Researcher: The site is a largely helical surface where exposed nonpolar side chains, phenylalanines among them, lie between acidic ones. A binder has to cover the greasy part while leaving the carboxylates water or a polar partner. The target is a DUF3969 family protein from Deinococcus pimensis, possibly just one domain of it, and the binder is a nanobody, numbered sequentially along its chain.

Target: MTENVRMTLDMDVKSNETVLLTLLLGLLDVVERGVVHVDDAERMLLHPFRNARLAALGVRPEVLELLEASFFLGDTWRLGDASFRSTLKQLREGALMCLTAESPAPLRVRLSVEGT

Starting nanobody: DVQLVESGGGLVQPGGSLRLSCAASGRTSSILLTGWFRQAPGKAREFVVAIFRSGITHDAVSLEGRFTISRDNAKNTVYLQINSLRPEDTAVYYCASILKGKDELSLEQEYFDYWGQGTLVTVSS

Predicted structure:
């Protein structure tokens, strides 16, 4: 039996990068800790075709590139633990740098939950 | 189209250093990442390291930190600094690039869209 739930984050344009980077940081942490497998994380957030849509919404190129680089985490995992952890560290640092470059502003984000 | 040209290979003593260059021309704004592979005599081609425009890198674990990749975006050139050279580093080094906009991405060699001709590095005492 398949049961689907739709969850939607509604946010203004100024909030979109902060939300994306926060989600990425959380995902990187659970992947690093082995709680979520890198292949599952890839399917959850890291799909590369989303970047055209995100660019149209005003997401900076450096954030889009960070998301694209995260898609290679599975490759670095297969290359070995040192490569994988080096990549995780770089992605985490890159995400934090992108966040600290933003002007401080109140977040406007709403989570909605729908059944299918 | 993208063209990649490697340079900087040569003969070097063990313990020495070399800097390889990969100059890109053509539709360079379409490049997602550029990386280096190497192929020793009688061996399969292997991934060494790759770099994005932002400076994010993906390294092979077997390199023990002796290989440093960097880029100069103004010159569309990627560099590979190889330090503490060993005889086992003897190989043809290839520059390769993956383009933006693909549905599947991987560091396996068949996913790289453009390749240079290779530059030979020989380490001998």
């Amino acid at each position: 039996m398949t049961e689907n739930v739709r969850m939607t984050l509604d946010m203004d344009v100024k909030s979109n990068e902060t939300v994306l980077l926060t989600l990425l940081l959380g995902l990187l942490d659970v992947v690093e800790r082995g709680v979520v497998h890198v292949d599952d994380a890839e399917r959850m957030l890291l799909h590369p075709f989303r970047n055209a849509r995100l660019a149209a919404l005003g997401v900076r190129p450096e954030v889009l590139e960070l998301l694209e680089a995260s898609f290679f985490l599975g490759d670095t995992w297969r290359l070995g633990d040192a490569s994988f952890r080096s990549t995780l560290k770089q992605l985490r640092e890159g995400a934090l740098m992108c966040l600290t470059a933003e002007s401080p502003a109140p977040l406007r984000v709403r989570l909605s939950v729908e059944g299918t | 189209d993208v063209q990649l040209v490697e340079s900087g290979g040569g003969l070097v003593q063990p313990g020495g250093s070399l800097r390889l260059s990969c100059a890109a021309s053509g539709r360079t704004s379409s490049i997602l990442l550029t990386g280096w592979f190497r192929q020793a005599p009688g061996k399969a081609r292997e991934f060494v390291v790759a770099i994005f425009r932002s400076g994010i890198t993906h390294d092979a674990v077997s390199l023990e930190g002796r290989f440093t990749i960097s880029r100069d975006n103004a010159k569309n050139t990627v560099y590979l600094q190889i330090n503490s050279l060993r005889p086992e580093d003897t190989a043809v080094y290839y520059c390769a690039s993956i383009l933006k906009g693909k549905d599947e991405l991987s560091l396996e060699q068949e996913y790289f869209d453009y390749w240079g001709q290779g530059t030979l590095v020989t380490v001998s005492s």

Modeller: Every structure and binding effect here is predicted by computer, and none is measured. In the starting model, all three CDRs converge on target Phe72. CDR2 also reaches target Glu65, Ala69, Thr87 and Gln90, while CDR3 meets target Asp75. Each mutant is compared with the template, meaning the best design so far.

Researcher: What does L105Y do in CDR3?

Modeller: Binder Leu105 rests against target Pro48, Phe71 and Phe72. With tyrosine, predicted binding is essentially unchanged. The ring covers the same residues, and binder Ile56 picks up target Gln90. Leucine probably serves this nonpolar patch well enough already.

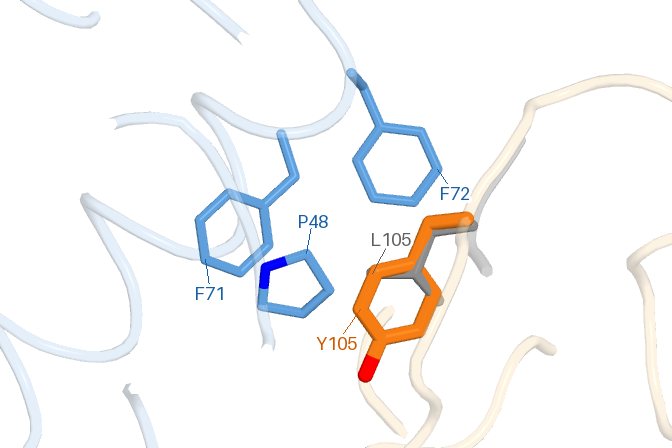
L105Y beside target Pro48, Phe71 and Phe72, with the old side chain gray, the new one orange and target residues blue. These views use one predicted model apiece and draw its polar contacts as dashes; the discussion ignores those that don't recur across predictions.

Researcher: And I56F, in CDR2?

Modeller: Binder Ile56 touches target Ala69. The predicted effect is neutral. Phenylalanine keeps that contact and extends to target Thr87, Gln90 and Leu91, so there seems to be room here, though the wider reach earns nothing.

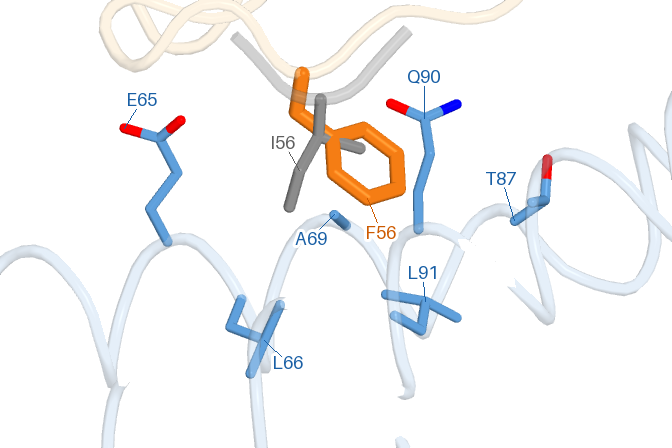
I56F with target Ala69, Thr87, Gln90 and Leu91.

Researcher: What happens with S106G?

Modeller: Binder Ser106, in CDR3, hydrogen-bonds to target Asp75. Removing its side chain makes no real predicted difference. Glycine only grazes target Phe72 and Asp75. The bond may be worth little because water can replace it.

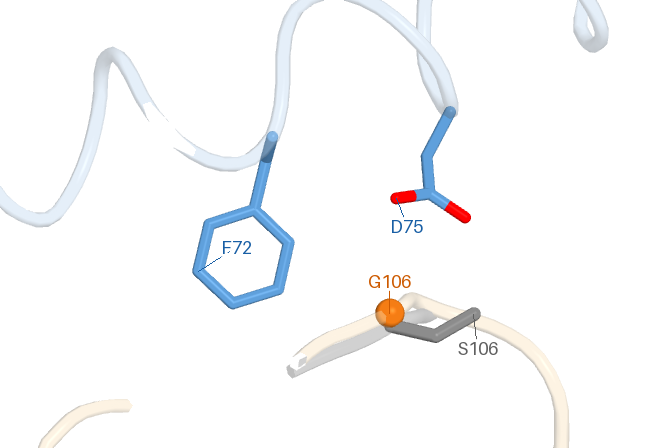
S106G near target Phe72 and Asp75.

Researcher: How about S106W at the same position?

Modeller: This swaps the serine that bonds to target Asp75 for the largest side chain. The predicted loss is large, and the mutant has no reliable placement on the target. Since glycine is tolerated, the likely trouble is tryptophan's bulk rather than the missing hydroxyl.

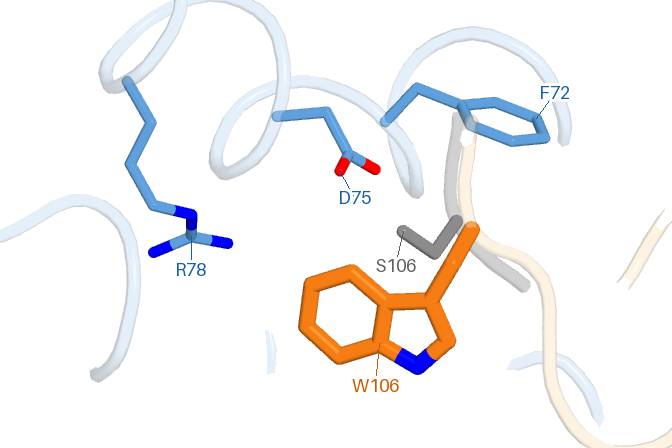
S106W with target Phe72, Asp75 and Arg78.

Researcher: What about G55Q?

Modeller: Binder Gly55, in CDR2, just brushes target Gln90. Predicted binding stays level. Glutamine makes no closer contact, which suggests that it points mostly into solvent.

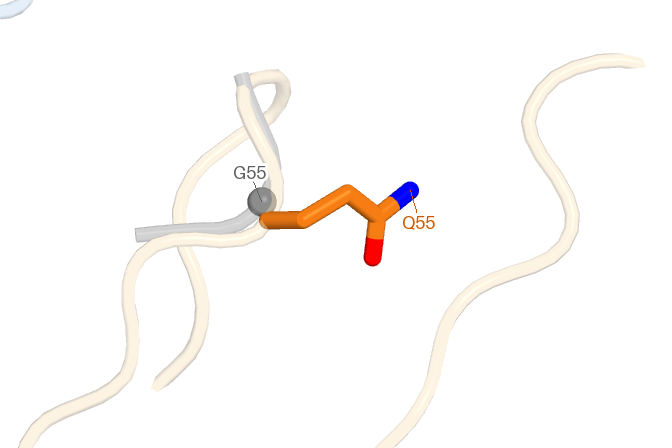
G55Q, with no target residue near enough to be drawn.

Researcher: How does F52L fare?

Modeller: Binder Phe52, also in CDR2, lies across target Glu65, Ala69 and Phe72. There is neither a predicted gain nor a loss. Leucine retains only Ala69, while binder Ile56 reaches target Gln90. The ring apparently contributes less than its contacts suggest. The template is still the starting design.

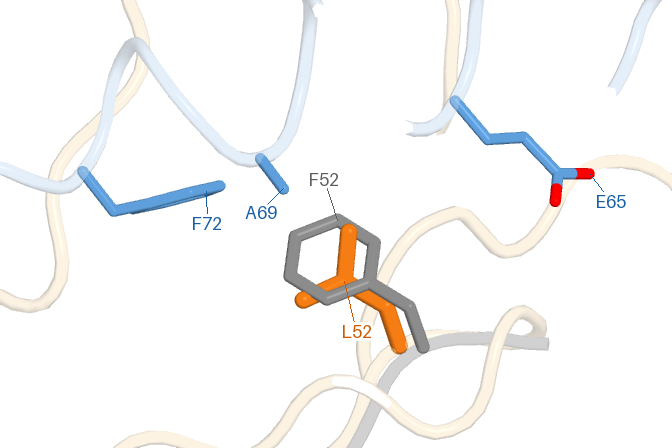
F52L facing target Glu65, Ala69 and Phe72.

Researcher: What if it is combined as L32D+F52L+L107F?

Modeller: Besides Phe52, this replaces binder Leu32 in CDR1, which touches target Glu68 and Phe72, and binder Leu107 in CDR3, which sits against target Phe72 and Asp75 and bonds to Asp75 through its backbone. The predicted effect is strongly negative, with no dependable bound arrangement. F52L is harmless alone, so suspicion falls on the others or on the combination. Asp32 could repel Glu68, and Phe107 could crowd the site.

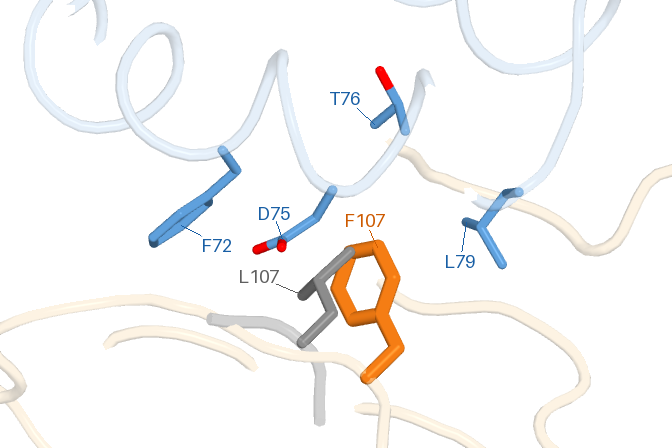
L107F with target Phe72, Asp75, Thr76 and Leu79.

Researcher: What comes of H58Y?

Modeller: Binder His58, in CDR2, contacts target Phe72 and Thr76 and hydrogen-bonds to Thr87. Tyrosine brings a predicted gain and enters the template. It fits against all of those residues and hydrogen-bonds to the backbone of target Ala69. Elsewhere, binder Arg53 forms a salt bridge with target Glu65, and binder Ile56 shifts from Ala69 to Gln90. Binder Leu32 loses target Phe72, and Leu105 loses Pro48. The larger ring plausibly fills the space better, and the new bond may help.

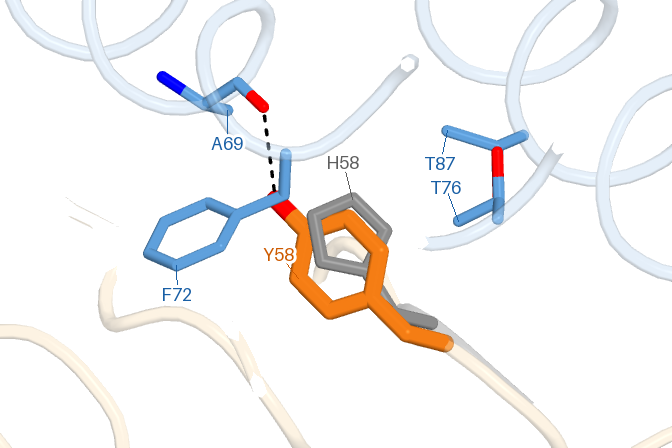
H58Y among target Ala69, Phe72, Thr76 and Thr87.

Researcher: On that template, what does L33N+T57P+Y58Q do?

Modeller: Binder Leu33, in CDR1, touches target Phe72, the backbone of binder Thr57 bonds to target Gln90, and Tyr58 has the contacts just described. A large loss is predicted, and the binding geometry becomes uncertain. Asparagine and glutamine probably cover Phe72 poorly, while proline restricts the backbone and lacks an amide hydrogen. Their shares cannot be separated.

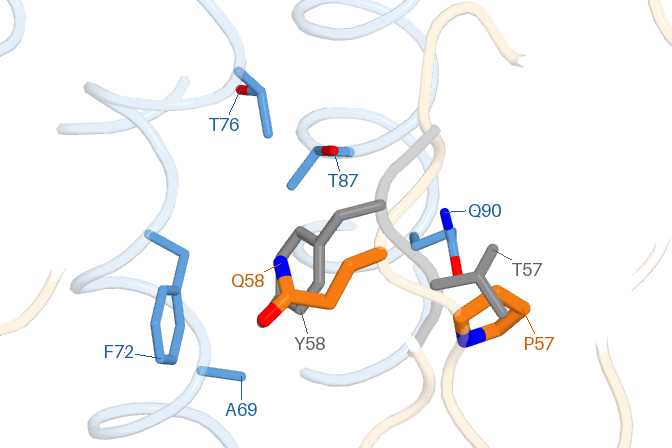
Y58Q and T57P, laid onto the template's pose, with target Ala69, Phe72, Thr76, Thr87 and Gln90.

Researcher: And L33Q+S54T+Y58R?

Modeller: Binder Leu33 and Tyr58 both border target Phe72, while Ser54 in CDR2 now only skims target Glu65. The predicted effect is sharply negative, and no trustworthy complex emerges. Like the previous mutant, this one puts polar groups at both 33 and 58. That hints at a need for nonpolar cover around Phe72, without isolating either position.

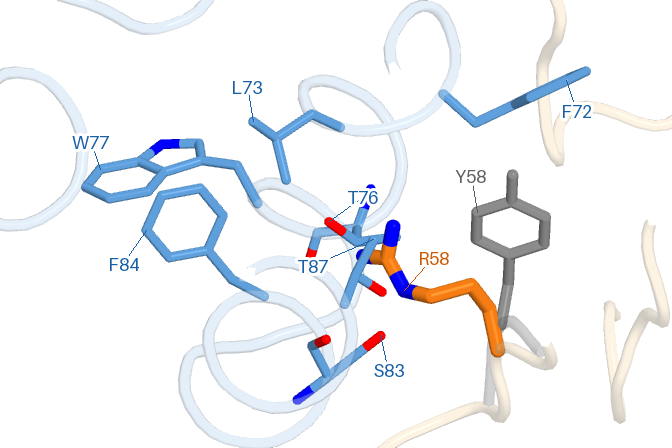
Y58R, laid onto the template's pose, with target Phe72, Thr76, Trp77, Phe84 and Thr87.

Researcher: What does F52Y change?

Modeller: In this template, binder Phe52 spans target Glu65, Glu68, Ala69 and Phe72. Adding a hydroxyl leaves predicted binding about where it is. Tyrosine keeps those contacts and hydrogen-bonds to Glu68 and the Glu65 backbone. Binder Thr57 gains bonds to target Thr87 and Gln90, while binder Leu32 loses Glu68. The new bonds may merely repay the cost of displacing water.

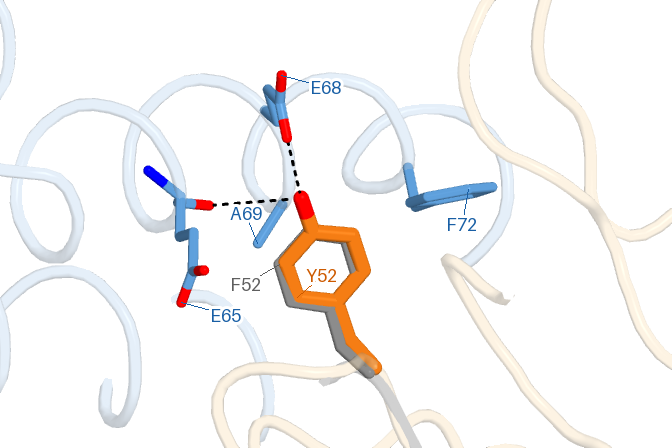
F52Y alongside target Glu65, Glu68, Ala69 and Phe72.

Researcher: How does F52V+D103E+L107A compare?

Modeller: It trims binder Phe52 and Leu107, which both touch target Phe72, and lengthens Asp103, a CDR3 residue with no lasting target contact. The result is a heavy predicted loss, with no well-defined pose. Position 52 tolerates the smaller leucine, so losing Leu107 against target Phe72 and Asp75 is a reasonable suspect, though it is not tested alone.

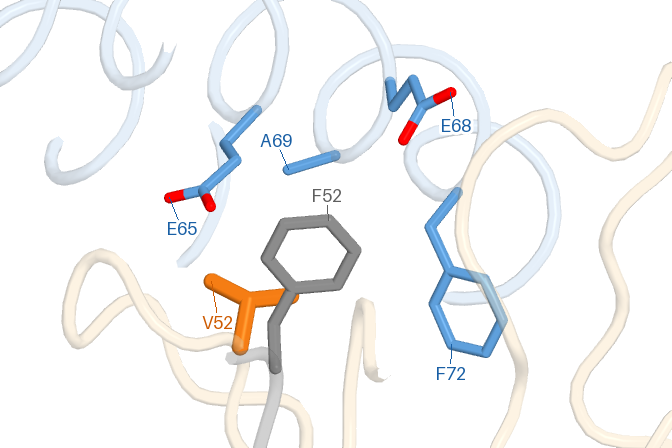
F52V opposite target Glu65, Glu68, Ala69 and Phe72.

Researcher: What about L32N+L33F+R53K?

Modeller: Binder Leu32 touches target Glu68, Leu33 touches target Phe72, and Arg53 makes the salt bridge to target Glu65. The predicted effect is negative by a wide margin. Phe33 still meets Phe72, but Asn32 and Lys53 hardly reach their glutamates. Binder Ile98 in CDR3 loses Phe72, binder Ile56 moves from Gln90 to Ala69, and binder Ser54 gains hydrogen bonds to Glu65. The lost salt bridge and disturbed packing around Phe72 may both contribute.

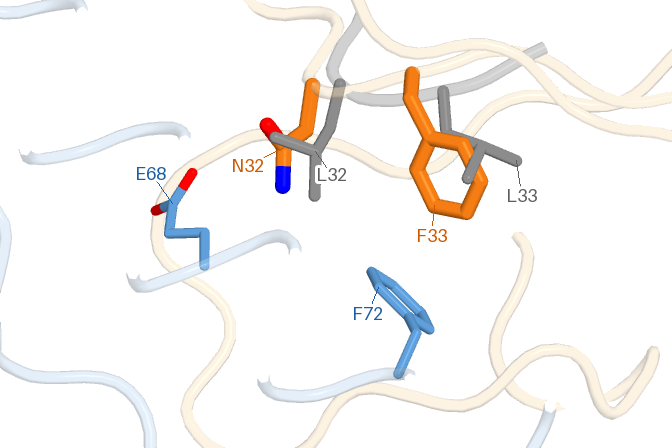
L32N and L33F near target Glu68 and Phe72.

Researcher: What happens with I56M?

Modeller: Binder Ile56 currently leans on target Gln90. The prediction shows no appreciable change. Methionine adds target Ala69, Thr87 and Leu91, and binder Ser54 and Gly101 bond to target Glu65 and Glu68, respectively. Meanwhile, the Arg53 salt bridge disappears and binder Phe52 leaves Glu68. These shifts may cancel, but as with phenylalanine, a longer reach brings no advantage. The template still carries only H58Y.

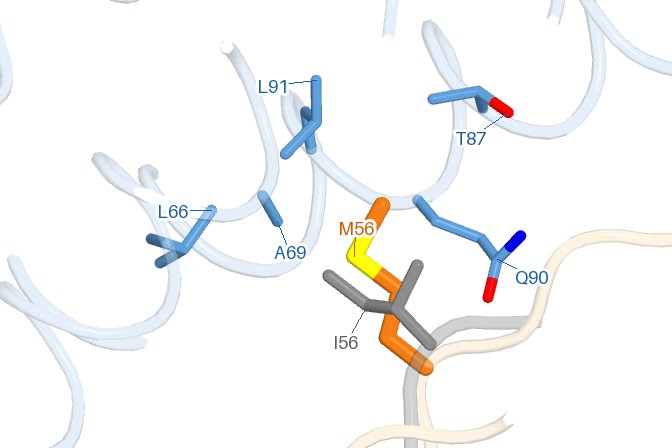
I56M with target Leu66, Ala69, Thr87, Gln90 and Leu91.

Researcher: And F52A+Y58F+E108K?

Modeller: Binder Phe52 lies over target Glu65, Glu68, Ala69 and Phe72, and Tyr58 bonds to the Ala69 backbone. Binder Glu108, in CDR3, sits near the like charge of target Asp75. The predicted effect is positive, and this mutant becomes the template. Ala52 scarcely touches Ala69, while Phe58 nestles against Ala69, Phe72, Thr76 and Thr87. Lys108 is only marginally in contact with Asp75, so any benefit from it probably comes from relieving repulsion. Binder Leu32 regains target Phe72, Ser54 settles against Glu65, and Ile56 reaches Leu66. No single substitution can take the credit, but neither the ring at 52 nor the hydroxyl at 58 is needed in this combination.

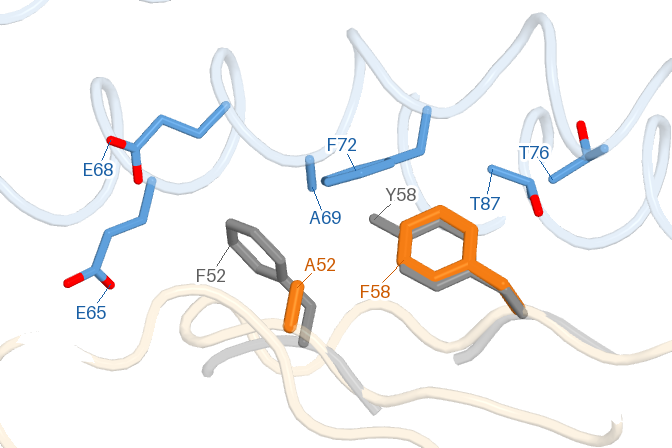
Y58F and F52A with target Glu65, Glu68, Ala69, Phe72, Thr76 and Thr87.

Researcher: Which design is best overall?

Modeller: That one, which is F52A+H58F+E108K relative to the start. It shows a large predicted gain over the starting nanobody, and its interface is modelled with confidence.

Final nanobody: DVQLVESGGGLVQPGGSLRLSCAASGRTSSILLTGWFRQAPGKAREFVVAIARSGITFDAVSLEGRFTISRDNAKNTVYLQINSLRPEDTAVYYCASILKGKDELSLKQEYFDYWGQGTLVTVSS

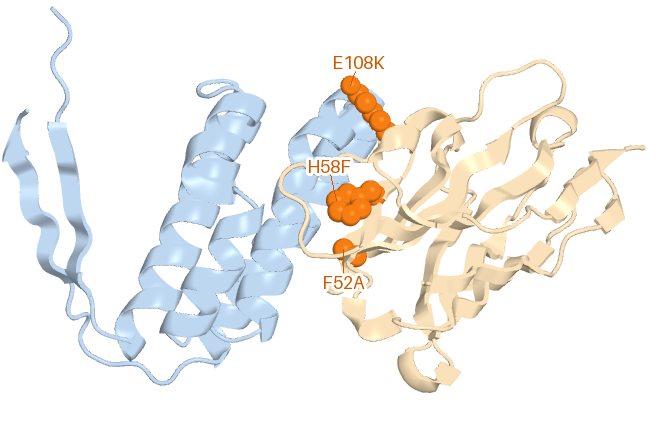
The final complex, with the target pale blue, the binder pale orange and side chains that differ from the start as orange spheres.

Researcher: So what does this target want from a binder?

Modeller: The predictions favor a nonpolar collar around target Phe72, made of binder Leu32, Leu33, Ile98, Leu105 and Leu107, with phenylalanine or tyrosine at 58. Binder Phe47 and Val61 extend the contact to target Leu79 and Ala82. At the polar edge, the best model pairs binder Arg53 with target Glu65, Thr57 with Gln90, the Asp59 backbone with Ser83, and the Leu107 backbone with Asp75.

They also favor a small residue at binder position 106 and, less certainly, no acid at 108. Positions 52, 55, 56 and 105 accept some variety, and extra contacts there bring no predicted gain by themselves. The clearest single thing to avoid is tryptophan at 106. Polar replacements at 32, 33 or 58 and a different size at 107 also look risky, though that evidence comes only from combined substitutions.